The target is the molecular chaperone DnaJ from Opitutae.

Target sequence: MKKSEIFLPKVEAAPDNRLFRFSLGQALYEEGATAAAIPHLQQCAESRADWMLPRILLGKAYLQTGQAPKAKPILEAALALAIEQHHDDPAAELKDILDELS

Starting minibinder sequence: SIYLEGKYKTKDELAEAINKRGQKLLDKGPNKYAKEIAEFQDLVLELFETDDEKELKKLFKKIQKFFEKADKILKQ

Structure prediction before any mutation:
């Protein structure tokens, strides 16, 4: 059974549950259903301004679907969070991605 | 017949207890506790994928350890 098949009914039963929604979006992204992941990751990012990982995945999803202009500001926000909160490995990765977009 | 030594009667009840702790960890620090939040996701996946009694007993030990860790963090 795919991970997304476990989390989808959880999201349907509790649409406002941010953690189940993130789990669904992440699972869809990891399974290669990148376009389907976007609305779920976007809702997670919108629900909390300080939540880094949905922004990273959303930005990557936008890049993979040819939407670099949407990806750039999201990845910049994720980089700012990584720097502010001293997450060195994510910050290095995000900087490399953003440098390639320039 | 009963999950986690009789405290929970269904997989859904146990998953709700796992989810409650995951949501509180997210509220306390979504990036600081990202590893614990990832553990929540794995436990929920395993719970619904596991029907074998022996494997469920191993999973219950993992879930109990997660509850202890999460409850300790949430008390700070």
């Amino acid at each position: 059974m795919k991970k997304s098949e476990i989390f989808l009914p959880k999201v349907e039963a509790a649409p406002d549950n941010r953690l189940f929604r993130f789990s669904l979006g992440q699972a869809l992204y990891e399974e290669g259903a990148t376009a389907a992941a976007i609305p779920h990751l976007q809702q997670c990012a919108e629900s909390r301004a300080d939540w880094m990982l949905p922004r990273i995945l959303l930005g990557k999803a936008y890049l993979q679907t040819g939407q670099a202009p949407k990806a750039k500001p999201i990845l910049e926000a994720a980089l700012a969070l990584a720097i502010e909160q001293h997450h060195d490995d994510p910050a290095a990765e995000l900087k490399d991605i953003l440098d390639e977009l320039s | 017949s009963i999950y986690l030594e009789g405290k929970y009667k269904t997989k859904d009840e146990l998953a709700e207890a796992i989810n409650k702790r995951g949501q509180k960890l997210l509220d306390k620090g979504p990036n600081k506790y990202a590893k614990e939040i990832a553990e929540f996701q794995d436990l929920v996946l395993e719970l619904f994928e596991t029907d074998d009694e022996k494997e469920l007993k191993k999973l219950f030990k993992k879930i109990q350890k997660f509850f202890e860790k999460a409850d300790k963090i949430l008390k700070q």

All structures and effects on binding described here are inferred by computation, and none has been measured.

## Mutant 1: p.Ile37Val

Binder Ile37, in helix 2, only grazes target Leu19. Shortening it to valine leaves the modelled interface about as good as before, and the starting design remains the incumbent. Val37 rests against Leu19. Elsewhere, binder Gln23 meets target Asn17 and binder Asp27 gains a backbone hydrogen bond with target Arg48, while binder Asn31 loses target His87. These small adjustments may offset one another.

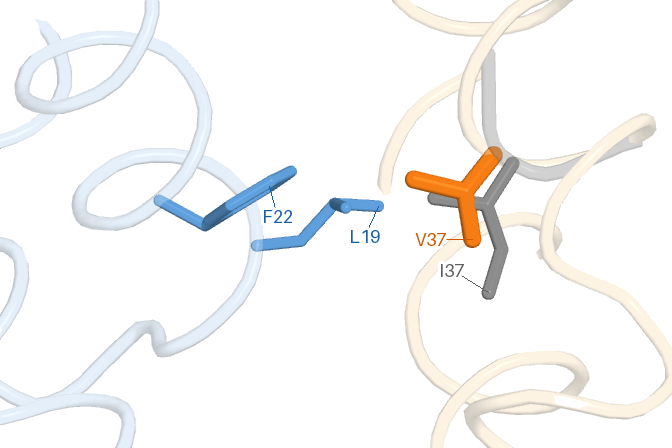
The p.Ile37Val site, with the old side chain in gray, the new one in orange, and target Leu19 and Phe22 in blue. The close-ups each come from a single predicted structure, whose polar contacts are dashed; the text goes by what most predictions agree on, which may be fewer bonds.

## Mutant 2: p.Leu26Phe and p.Asn31Tyr

Binder Leu26, in helix 1, lies against target Arg48 and Trp51. Binder Asn31, in the loop between the helices, hydrogen-bonds to target Gln85 and the backbone of Asp50 and Met52, and nestles among Met52, Gln85 and His87. With aromatic residues at both positions, the mutant severely underperforms in silico and is discarded. No reliable binding arrangement is predicted. Tyrosine probably cannot reproduce asparagine's compact hydrogen bonding, although either mutation could be responsible.

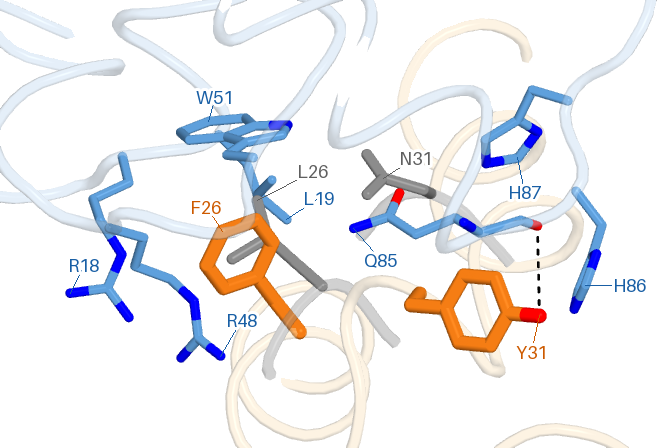
The p.Asn31Tyr and p.Leu26Phe sites with target Arg18, Leu19, Arg48, Trp51, Gln85, His86 and His87.

## Mutant 3: p.Asp12Trp

Tryptophan replaces binder Asp12, a helix 1 residue that forms a salt bridge with target Lys10. The modelled interface deteriorates, so aspartate stays. Trp12 leans on target Pro9 and Lys10, but its neutral ring cannot form an ion pair. The added packing apparently does not repay the lost charge complementarity.

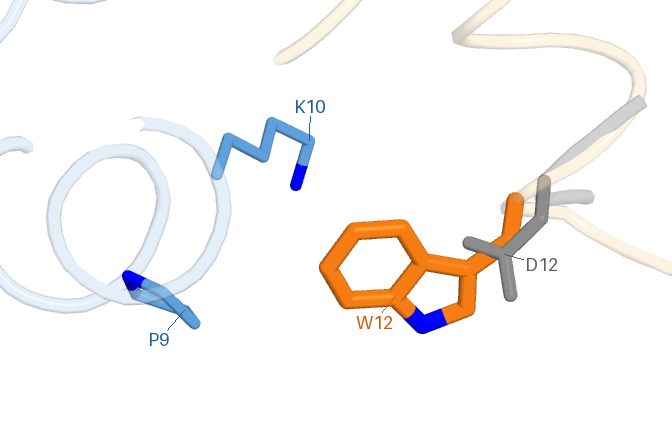
The p.Asp12Trp site beside target Pro9 and Lys10.

## Mutant 4: p.Asn31Val

Binder Asn31, the loop residue that hydrogen-bonds to target Gln85 and the backbone of Asp50 and Met52, now changes alone, to valine. In silico, this mutant underperforms by a wide margin and is dropped. It has no dependable placement on the target. Valine is close to asparagine in size, but its branched side chain cannot hydrogen-bond, which suggests that the amide anchors the loop. Loss of the same amide could also account for mutant 2.

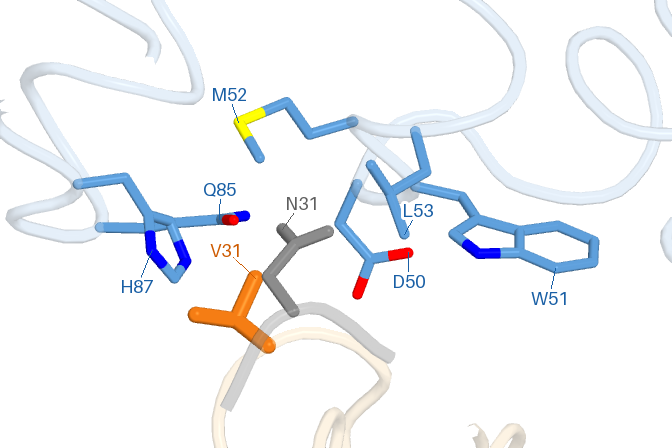
The p.Asn31Val site with target Asp50, Trp51, Met52, Leu53, Gln85 and His87.

## Mutant 5: p.Asp27Asn

Binder Asp27, in helix 1, makes salt bridges with target Arg18 and Arg48. Asparagine preserves its shape and removes its charge. Computed performance is essentially unchanged, and the incumbent stands. Asn27 loses both bridges and only brushes Arg48. These ion pairs seem to contribute little overall, perhaps because water solvates the charges about as well as they satisfy each other.

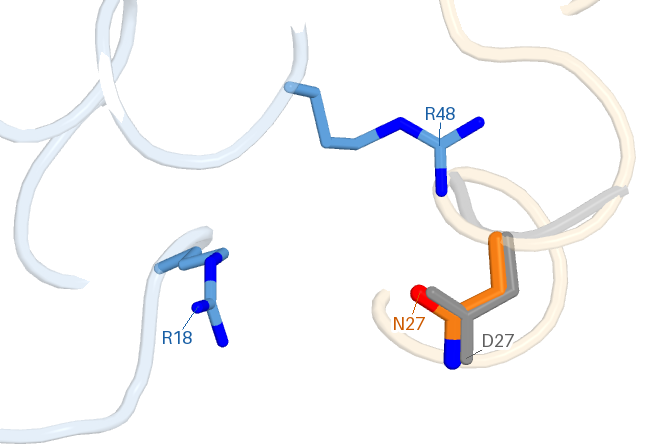
The p.Asp27Asn site with target Arg18 and Arg48.

## Mutant 6: p.Gln23Val

Binder Gln23, in helix 1, has only marginal contact with target Asn17 and Leu19. With valine in its place the modelled interface improves, and this mutant becomes the incumbent. Val23 sits against Leu19. A compact, nonpolar side chain is probably a better partner for that leucine than a flexible one ending in a polar amide.

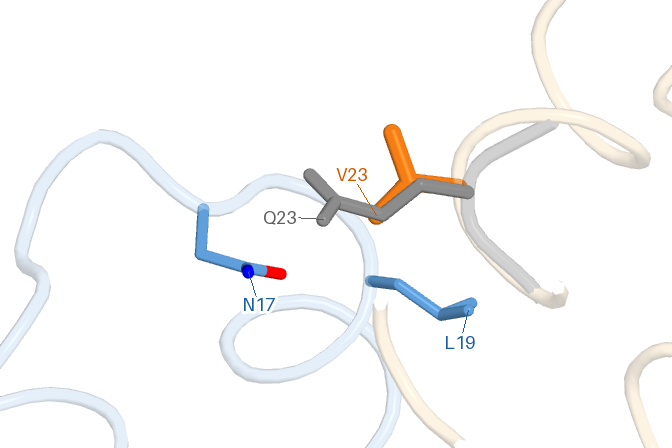
The p.Gln23Val site next to target Asn17 and Leu19.

## Mutant 7: p.Lys9Glu and p.Val44Ile

Binder Lys9 lies in a loop and has no persistent target contact, while binder Val44, in helix 2, rests on target Phe7. The double mutant outperforms the incumbent in silico, and both mutations are carried forward. Glu9 likewise finds no steady partner, whereas Ile44 keeps Phe7 and also reaches target Lys10. Binder Asp27 loses its salt bridge with target Arg48, and binder Pro30 loses contact with target Asp50. Isoleucine's extra carbon may fill space beside the lysine's aliphatic stem, but its effect cannot be separated from the charge reversal at position 9.

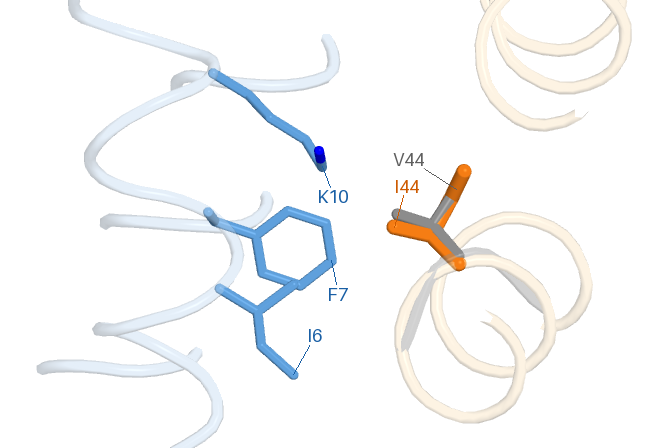
The p.Val44Ile site with target Ile6, Phe7 and Lys10.

## Mutant 8: p.Tyr3Phe

This mutation removes the hydroxyl from binder Tyr3, a loop residue with no lasting target contact. The modelled interface neither improves nor deteriorates appreciably, and tyrosine is retained. Phe3 also stays clear of the target, consistent with a conservative change outside the binding surface.

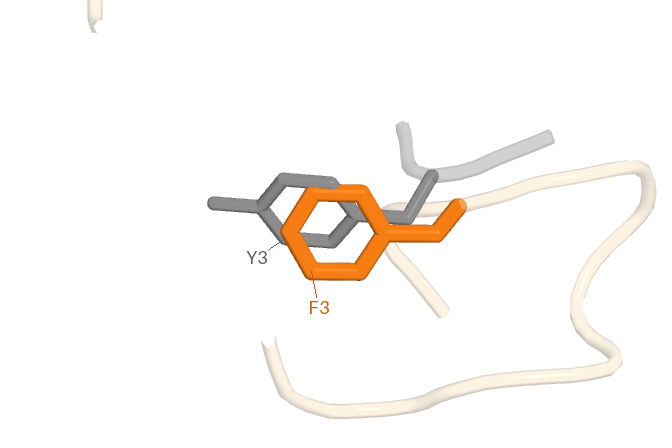
The p.Tyr3Phe site, with no target residue near enough to be drawn.

## Mutant 9: p.Gly22Phe

Binder Gly22, in helix 1, scarcely reaches target Leu19. When phenylalanine replaces it, the modelled interface deteriorates sharply, and the mutation is rejected. Yet Phe22 contacts target Arg18, Leu19 and Trp51, and binder Asp27, Pro30 and Asn31 recover interactions with target Arg48, Asp50 and His87, respectively. Only the contact of binder Ile44 with target Lys10 is lost. The contacts do not explain the result, though the ring may impose strain where glycine leaves room.

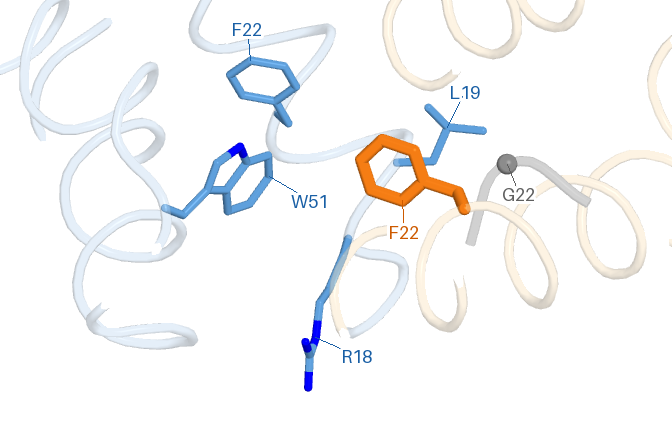
The p.Gly22Phe site with target Arg18, Leu19, Phe22 and Trp51.

## Mutant 10: p.Pro30Phe and p.Ile44Asp

Binder Pro30, in the loop between the helices, lies on target Arg48 and Trp51, and binder Ile44 contacts target Phe7 and Lys10 from helix 2. The mutant greatly underperforms in silico, leaving the incumbent in place. The prediction settles on no trustworthy complex, so new contacts cannot be assigned. Phenylalanine removes proline's backbone constraint, and aspartate puts a charge at a largely nonpolar contact. Either could be disruptive.

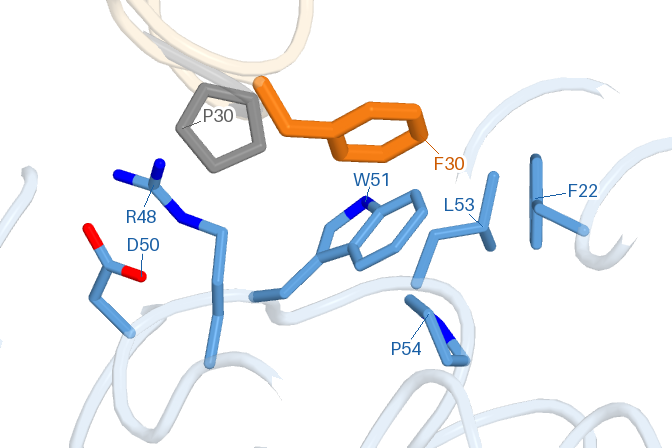
The p.Pro30Phe site, with the mutant superimposed on the earlier design's pose, among target Phe22, Arg48, Asp50, Trp51, Leu53 and Pro54.

## Mutant 11: p.Leu26Phe and p.Ile44Leu

In the incumbent, binder Leu26 touches target Leu19 and Trp51, and binder Ile44 touches target Phe7 and Lys10. Both mutations preserve hydrophobicity. The modelled interface deteriorates substantially, and neither is kept. Phe26 spreads across target Arg18, Leu19, Arg48 and Trp51, while Leu44 trades its position's former partners for target Phe20. Binder Val23 loses Leu19, and binder Asp27 loses its backbone hydrogen bond with Arg48. Altered side-chain shapes may shift how the helices sit. Both mutants containing Phe26 fare poorly, but neither isolates it.

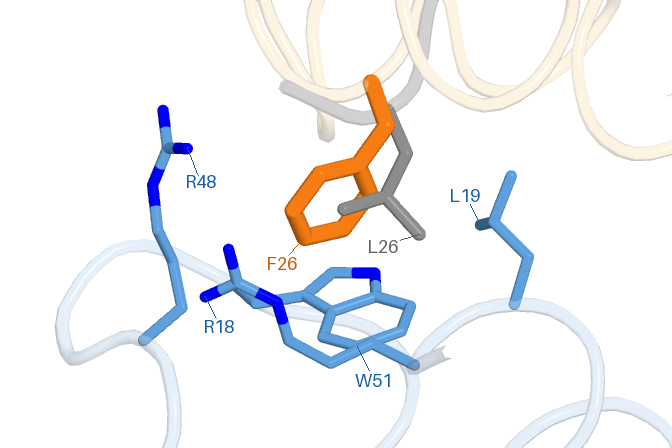
The p.Leu26Phe site with target Arg18, Leu19, Arg48 and Trp51.

## Mutant 12: p.Pro30Trp

Binder Pro30, which holds the loop against target Arg48 and Trp51, becomes tryptophan. This mutant underperforms heavily in silico and is set aside. Trp30 contacts target Asp50, Trp51, Met52 and Leu53, and hydrogen-bonds to Gln85 and the Asp50 backbone. Binder Leu26 gains interactions with target Arg48. However, binder Asn31 loses its hydrogen bonds to the target backbone and its packing against Met52, gaining a hydrogen bond to target His87 instead. The bulky ring appears to displace the asparagine whose importance mutant 4 indicates.

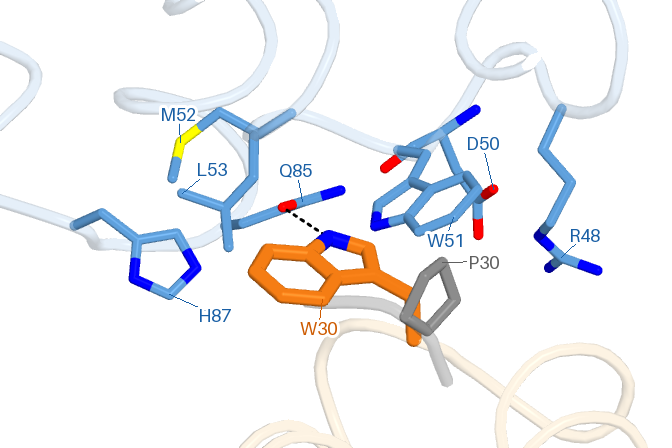
The p.Pro30Trp site with target Arg48, Asp50, Trp51, Met52, Leu53, Gln85 and His87.

## Mutant 13: p.Pro30Gly and p.Leu45Ala

Two binder residues shrink together: loop Pro30, which contacts target Arg48 and Trp51, and helix 2 Leu45, which covers target Lys3, Ile6 and Phe7. A large deterioration of the modelled interface follows, and the incumbent is retained. Gly30 makes no stable target contact, and Ala45 reaches only Lys3. Binder Leu26 and Asp27 rearrange their contacts around target Arg18 and Arg48, and binder Asn31 loses its packing against target Gln85. Reduced hydrophobic coverage and a looser loop are both plausible causes, and their shares are unresolved.

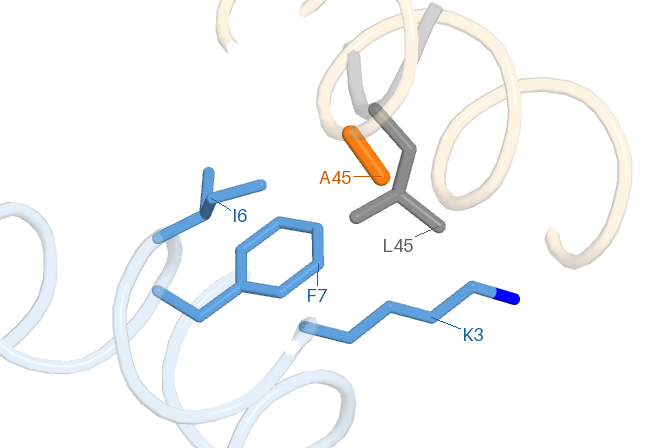
The p.Leu45Ala site with target Lys3, Ile6 and Phe7.

## Mutant 14: p.Phe40Ser

Binder Phe40, in helix 2, lies against target Leu19 and Phe20, and is exchanged for a small, polar serine. The mutant outperforms the incumbent in silico and replaces it. Ser40 only skims Leu19, but binder Ile37 now settles against that leucine. Binder Pro30 regains target Asp50, and the salt bridge from binder Asp27 switches from target Arg18 to Arg48. Binder Gln41 loses its hydrogen bond to target Gln26, and binder Ile44 loses target Phe7. Removing the ring may let its neighbors seat more comfortably, although these mixed changes give no clear explanation.

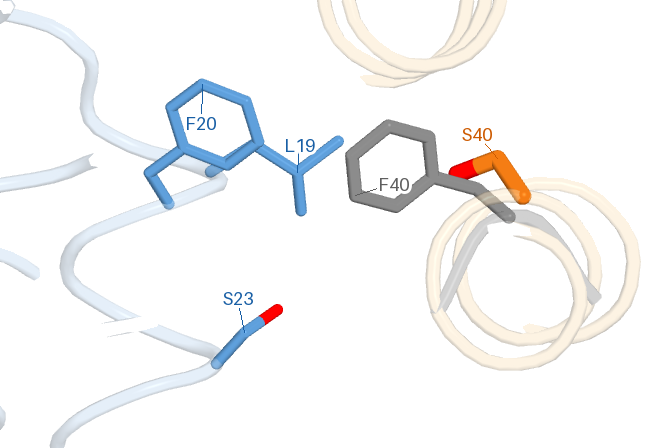
The p.Phe40Ser site with target Leu19, Phe20 and Ser23.

## Mutant 15: p.Ala15Ser

Binder Ala15, in helix 1, makes glancing contact with target Lys10, and the mutation adds a hydroxyl. Performance in silico stays about level, so alanine remains. Ser15 hydrogen-bonds to Lys10, and binder Asp27 recovers its salt bridge with target Arg18. The cost of desolvation, or serine's lower helix propensity, may cancel any benefit.

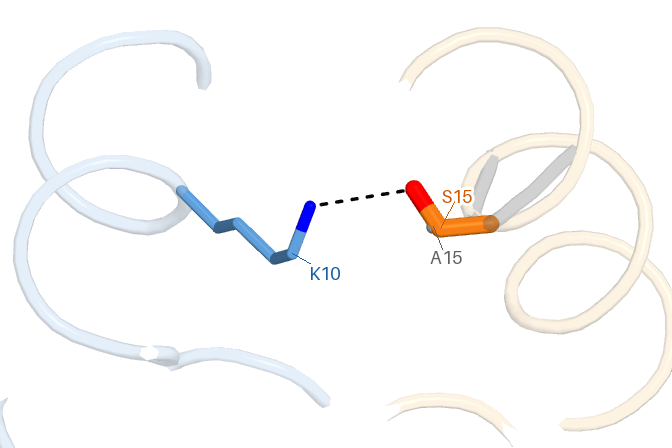
The p.Ala15Ser site beside target Lys10.

## Mutant 16: p.Glu49Asp

Binder Glu49, in helix 2, rests against target Ile6. Aspartate keeps the charge on a shorter side chain. The modelled interface holds roughly steady, and the mutation is not adopted. Asp49 only grazes target Met1 and Ile6, while binder Asp27 again pairs with target Arg18. The glutamate's packing seems to be a minor contribution.

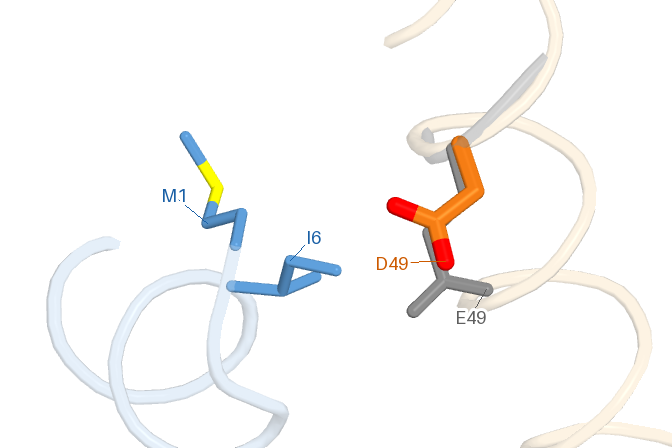
The p.Glu49Asp site with target Met1 and Ile6.

## Final design

The best design overall is mutant 14, which carries p.Lys9Glu, p.Gln23Val, p.Phe40Ser and p.Val44Ile. It far outperforms the starting design in silico, and its interface is predicted with confidence.

Final sequence: SIYLEGKYETKDELAEAINKRGVKLLDKGPNKYAKEIAESQDLILELFETDDEKELKKLFKKIQKFFEKADKILKQ

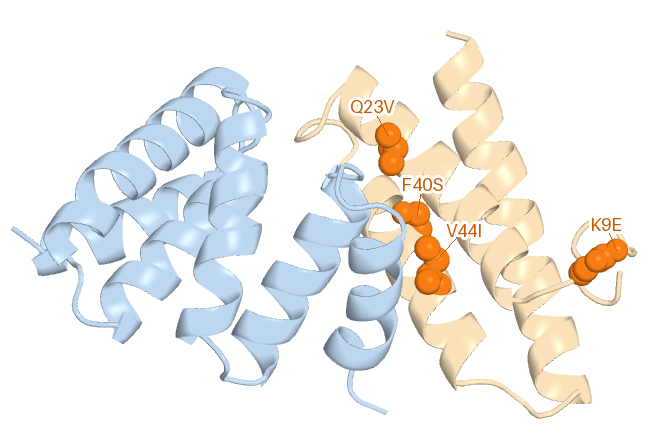
The whole final complex, with the target in pale blue, the binder in pale orange, and side chains that differ from the start as orange spheres.

## What the predictions favor

Against this target, the predictions favor a binder loop with proline at position 30, resting on target Arg48, Asp50 and Trp51, followed by asparagine at 31, hydrogen-bonding to target Gln85 and the backbone of Asp50 and Met52. Single mutations at both positions are very costly.

Along the helices, they favor moderately sized aliphatic side chains. Binder Val23, Leu26 and Ile37 gather around target Leu19, with valine also tolerated at 37. Binder Ile44 and Leu45 cover the target helix bearing Lys3, Ile6, Phe7 and Lys10. The evidence for positions 26, 44 and 45 comes only from double mutants. Aspartate is preferred to tryptophan at binder position 12, opposite target Lys10. Binder Asn19, Gln41 and Phe48 also line the interface but are untested, while conservative changes at 3, 15, 27 and 49 make little difference.

The changes to avoid are removing the amide at binder position 31 and adding aromatic bulk where a small residue fits. Glycine at 22, proline at 30 and serine at 40 each outperform an aromatic alternative in silico, even though the larger side chain touches more of the target.